# Side-chain replacements in a minibinder for a MIP18 family-like protein

The target was a MIP18 family-like domain-containing protein.

Target sequence: MTKEEEILEKLKEVKDPEFGHSIIERKLIDEVKVEGDTAKILFHLTVPFCPDVFALFIGREIKKKAKEVEGIKKVEIAVQKHAKADKLNEILSKEE

Starting binder sequence: SNNFHKDDGAIEDLMAAAARYVRQVQAIERGARGPADIRRLERLGRDMVRAFNILLEKMRRLRVADDIREVAAGDKARFIRLHRRLMRRLN

Every structure here, and every judgment about binding, was computed rather than measured.

## Design 1: Asp75→Gln/Leu82→Met

The Asp75→Gln/Leu82→Met variant was predicted to bind far less tightly than the starting binder, which remained the running best. In the binder's third helix, Asp75 had rested against target Pro51 and Asp52 and hydrogen-bonded to the backbone of Asp52 and Val53, while Leu82 had met target Phe49.

The variant could not be placed reliably on the target. A carboxylate is a good partner for backbone NH groups, so the longer, neutral glutamine may have spoiled that fit, although this pair could not separate the two replacements.

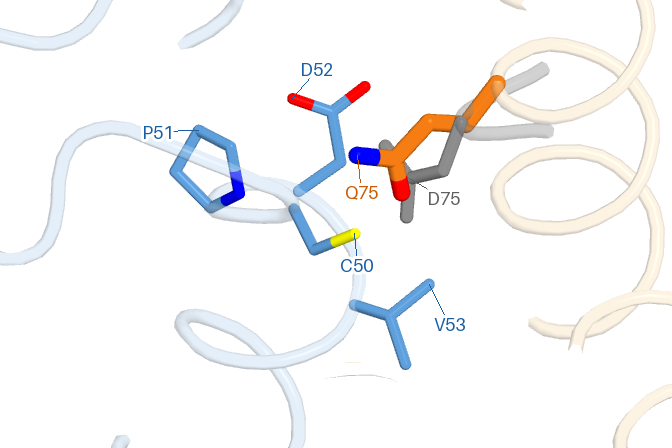
Asp75→Gln, with the old side chain in gray, the new one in orange, and target Cys50, Pro51, Asp52 and Val53 in blue. Throughout, dashed lines are the polar contacts of just the one model drawn; the description keeps to bonds found in a majority of the models.

## Design 2: Asp75→Gly/Arg78→Met

The Asp75→Gly/Arg78→Met variant was compared with the running best, and its predicted binding was far worse. Glycine removed the side chain that had bonded to the target's backbone. One helical turn along, methionine removed the charge behind Arg78's salt bridge to target Asp52. Either loss could have contributed, and again no trustworthy complex emerged. Both replacements were dropped.

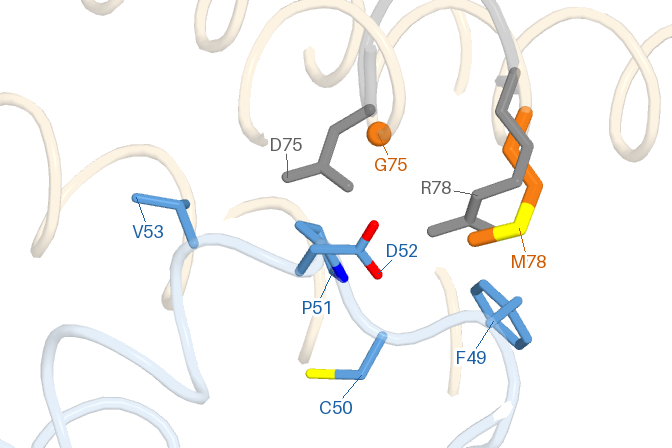
Asp75→Gly/Arg78→Met beside the target stretch from Phe49 to Val53.

## Design 3: Arg78→Glu

For Arg78→Glu, the computed verdict was neutral, and the running best stood. Arginine had paired with target Asp52 but also sat near the positive target Lys84. Glutamate made no lasting contact, and binder Met15 lost touch with target Pro17. Since even a charge reversal was tolerated, the salt bridge seemed dispensable, making the loss of Asp75 the likelier problem in design 2.

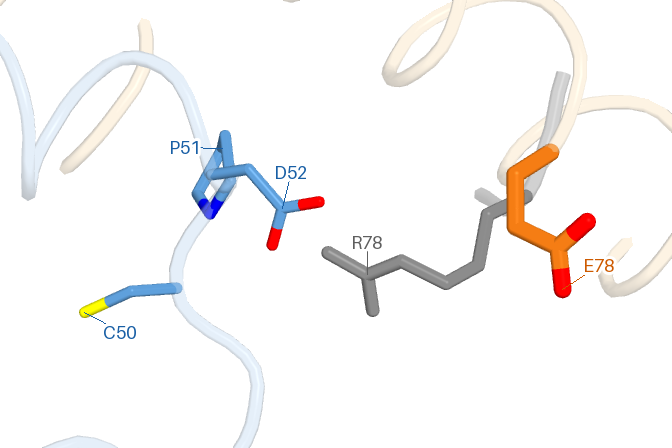
Arg78→Glu with target Cys50, Pro51 and Asp52.

## Design 4: Gln26→Arg/Leu82→Gly

Within the binder, Gln26→Arg/Leu82→Gly increased the predicted affinity, and this variant became the running best. Gln26, in the first helix, had made no consistent contact, and arginine only grazed target Pro48. Glycine gave up Leu82's packing against target Phe49. These contacts did not explain the gain, and neither replacement was tried alone.

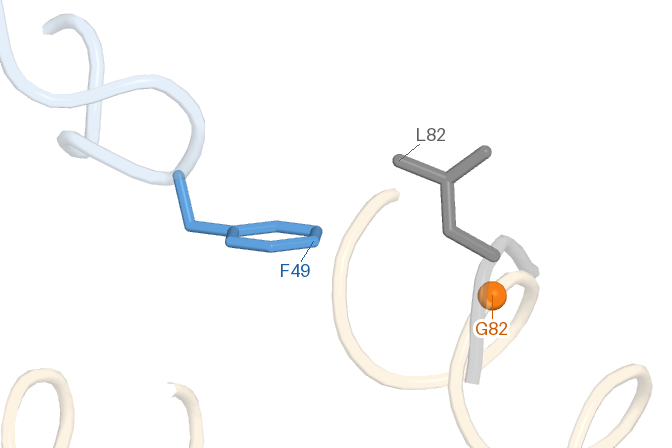
Leu82→Gly next to target Phe49.

## Design 5: Ala72→Met

The modelled complex with the Ala72→Met variant was far weaker than that of the running best, so alanine stayed. Both side chains reached from the third helix to target Val53. Elsewhere, binder Leu14 lost target Pro51, while binder Met15 and Ala18 picked up target Phe57 and Phe54, respectively. Such changes in the first helix suggested that there was little room at position 72, and that the longer side chain had shifted how the binder sat.

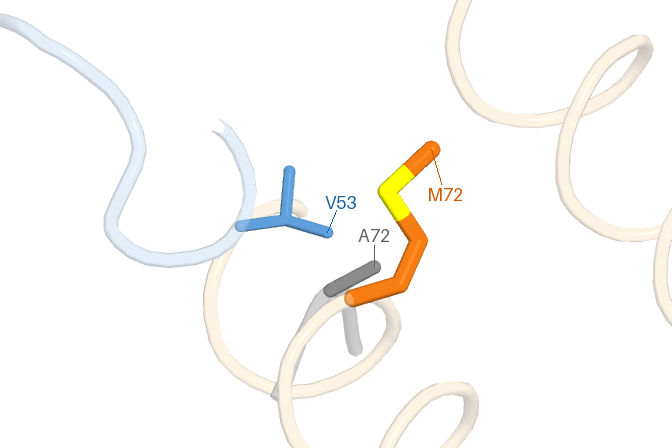
Ala72→Met with target Val53.

## Design 6: Ala19→Met/Glu70→Val

Set against the running best, Ala19→Met/Glu70→Val was judged about equivalent in predicted binding and was not kept. In the first helix, methionine leaned on target Glu18 just as alanine had. In the third, valine lost Glu70's faint contact with target Lys87. The extra bulk found no new partner, and the lost charge had apparently contributed little.

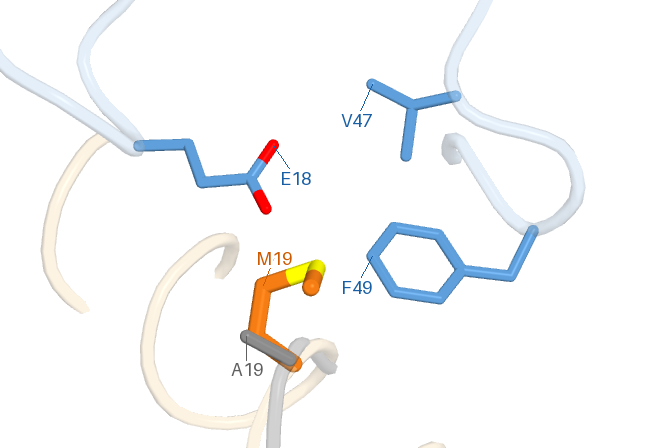
Ala19→Met with target Glu18, Val47 and Phe49.

## Design 7: Met59→Val/Ala72→Met

The predicted verdict on Met59→Val/Ala72→Met was a loss, leaving the running best unchanged. Met59, in the binder's second helix, had brushed target Val53, which valine no longer did. Met72 again pressed on Val53, the first-helix shifts of design 5 returned, and binder Val22 also lost target Phe49. The penalty was smaller this time, perhaps because the shorter valine left some space for Met72.

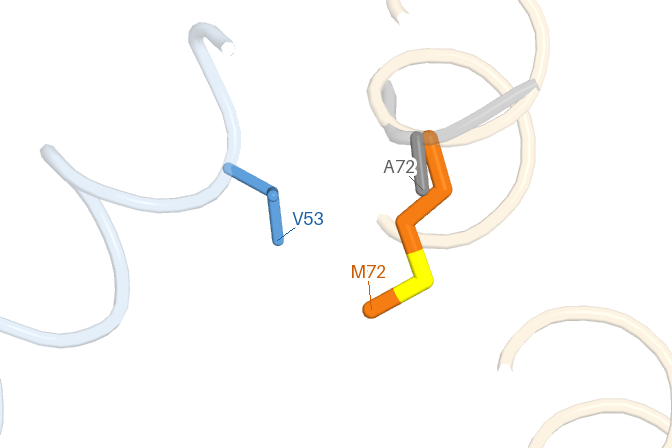
The Ala72→Met replacement of this pair, beside target Val53.

## Design 8: His5→Met/Arg26→Tyr

The His5→Met/Arg26→Tyr change left the binder's predicted affinity about the same and was not carried forward. His5, early in the first helix, had lain against target Phe57 and Arg60 and hydrogen-bonded to Glu61. Methionine retained only the Phe57 contact, while Tyr26 skimmed target Pro48 as arginine had. Neither the histidine's hydrogen bond nor the arginine's charge appeared essential.

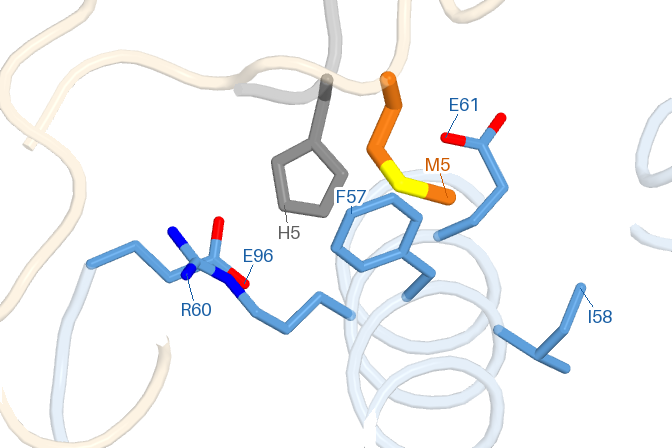
His5→Met among target residues including Phe57, Arg60 and Glu61.

## Design 9: Ala72→Glu

The Ala72→Glu variant was predicted to bind less tightly than the running best and was set aside. Like alanine, glutamate sat against target Val53, but it brought a longer, charged side chain to that nonpolar surface. Burying a charge is costly, though the losses with uncharged methionine suggested that size was the shared problem.

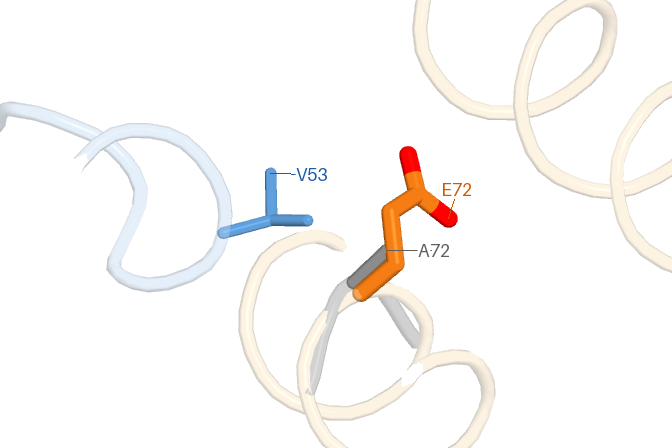
Ala72→Glu with target Val53.

## Design 10: Phe4→Val/Arg26→Leu

The computed binding of Phe4→Val/Arg26→Leu was judged similar to that of the running best, which kept its place. Near the start of the first helix, valine preserved Phe4's contact with target Phe57, suggesting that a smaller hydrophobic group could do the ring's job. Leucine lost Arg26's marginal contact with target Pro48, with no evident cost to the pair.

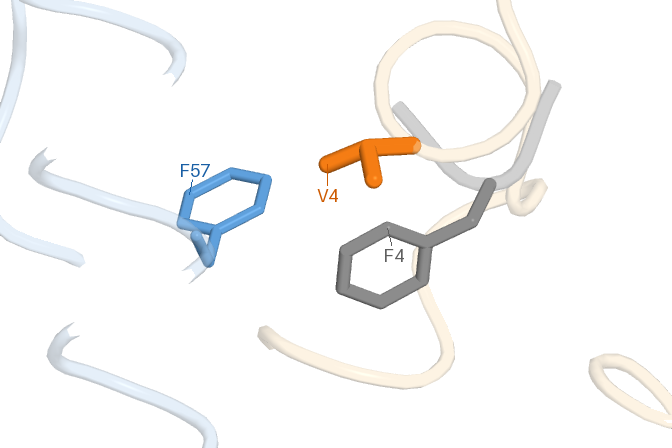
Phe4→Val beside target Phe57.

## Design 11: Asp75→Arg

For Asp75→Arg, the computed verdict was a large loss, and aspartate was retained. Asp75 lay close to the negative target Asp52, so a positive side chain might have looked attractive, yet arginine gave no dependable bound structure.

This single replacement isolated the position's importance. Together with the glutamine and glycine variants, it suggested that a short carboxylate bonding to the backbone of target Asp52 and Val53 was worth more than relief from charge repulsion.

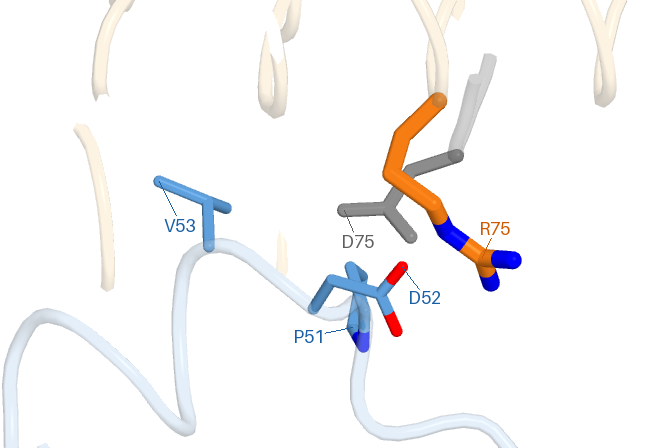
Asp75→Arg with target Pro51, Asp52 and Val53.

## Design 12: Asp8→Pro/Asp67→Phe

Within the binder, Asp8→Pro/Asp67→Phe sharply decreased the predicted affinity, and the pair was discarded. Proline lost Asp8's contact with target Phe57 and, lacking a backbone NH, may have disturbed the first helix. In the third helix, phenylalanine kept Asp67's contact with target Ile91 and added Lys87, but forfeited the salt bridge to Lys94.

Binder Leu14 and Ile68 also came away from target Pro51 and Leu56, respectively. Either replacement, or both, could have been responsible.

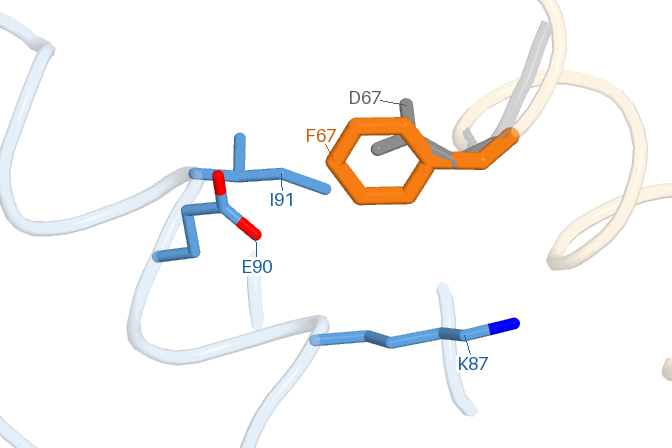
Asp67→Phe with target Lys87, Glu90 and Ile91, the old binder superimposed on the new pose.

## Design 13: His5→Trp

The complex with the His5→Trp variant was predicted to be about as tight as that of the running best, so histidine stayed. Tryptophan kept the contacts with target Phe57 and Arg60 and reached Leu56, but lost the hydrogen bond to Glu61. Since methionine had also been tolerated, this position seemed to accept varied side chains that could lie against Phe57.

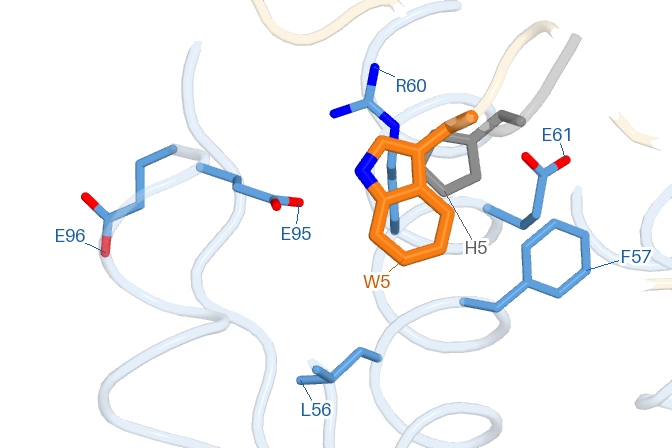
His5→Trp among target residues including Leu56, Phe57, Arg60 and Glu61.

## Design 14: Ala72→Thr

Ala72→Thr was weighed against the running best, and its predicted binding was roughly equivalent, so it was not adopted. Threonine touched target Val53 more lightly than alanine had, and binder Phe4 gained a contact with target Leu56. Being shorter than methionine or glutamate, threonine probably still fitted the limited space.

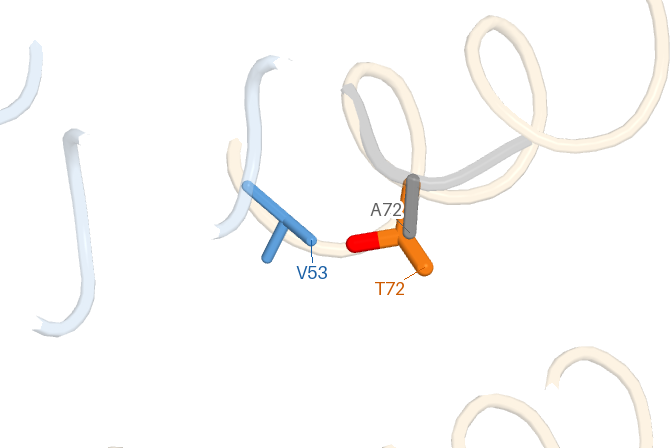
Ala72→Thr with target Val53.

## Design 15: Ala18→Phe

The predicted verdict on Ala18→Phe was a gain, making this the new running best. Alanine, in the first helix, had made no stable contact with the target. The phenyl ring reached target Val47, Phe49, Cys50 and Pro51 in a loop, along with Phe54 in the adjoining helix. Covering this nonpolar patch was the likely source of the improvement.

Elsewhere, binder Phe4 gained target Leu56 and binder Met15 gained target Phe57. Binder Leu14 lost target Pro51, as it had in several poorer designs, so that loss alone was no sign of trouble.

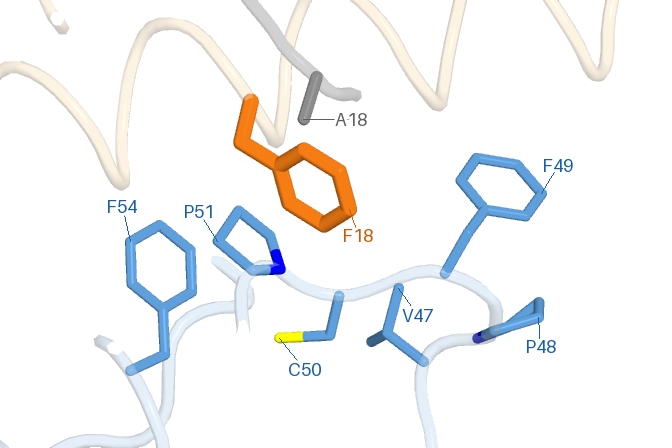
Ala18→Phe with target Val47, Pro48, Phe49, Cys50, Pro51 and Phe54.

## Design 16: Asp7→Val

The Asp7→Val change raised the binder's predicted affinity and joined the running best. Neither side chain made a persistent target contact from this first-helix position, and binder Ile11 lost its contact with target Phe54. The contacts therefore left the gain unexplained.

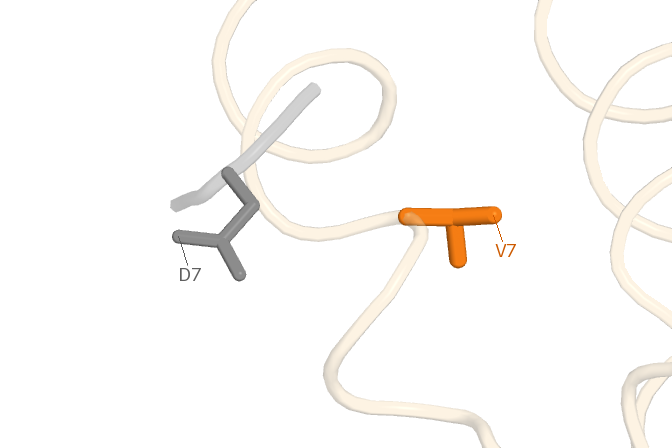
Asp7→Val, with the old binder superimposed on the new pose and no target residue near enough to draw.

## What the predictions favor

The best design overall carried Asp7→Val/Ala18→Phe/Gln26→Arg/Leu82→Gly. It was predicted to bind far better than the starting binder, with a confidently modelled interface.

Final binder sequence: SNNFHKVDGAIEDLMAAFARYVRQVRAIERGARGPADIRRLERLGRDMVRAFNILLEKMRRLRVADDIREVAAGDKARFIRGHRRLMRRLN

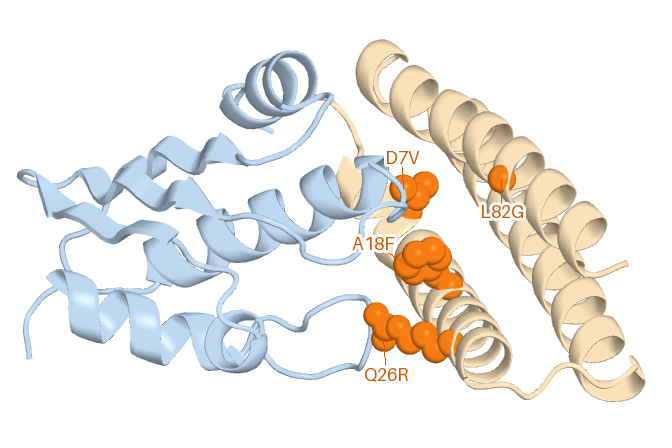
The final complex, with the target in pale blue, the binder in pale orange, and the side chains that differ from the start as orange spheres.

Against this target, the predictions favor aspartate at binder position 75, bonded to the backbone of target Asp52 and Val53, and a large hydrophobic side chain, here phenylalanine, at position 18 to cover the patch around target Phe49, Pro51 and Phe54. They also favor a small residue, alanine or threonine, at position 72 opposite target Val53.

Around these, the final model placed binder Phe4, Ile11, Leu14, Met15, Ile68 and Val71 on the nonpolar face formed by target Val53, Phe54, Leu56 and Phe57, though most of these positions were never varied. Binder positions 4, 5, 19, 26, 70 and 78 tolerated the alternatives tried, while Val7 and the Arg26/Gly82 pair helped for unclear reasons.

The predictions argue against replacing Asp75, even to relieve an apparent charge clash, against long side chains at position 72, and against combining proline at position 8 with phenylalanine at position 67.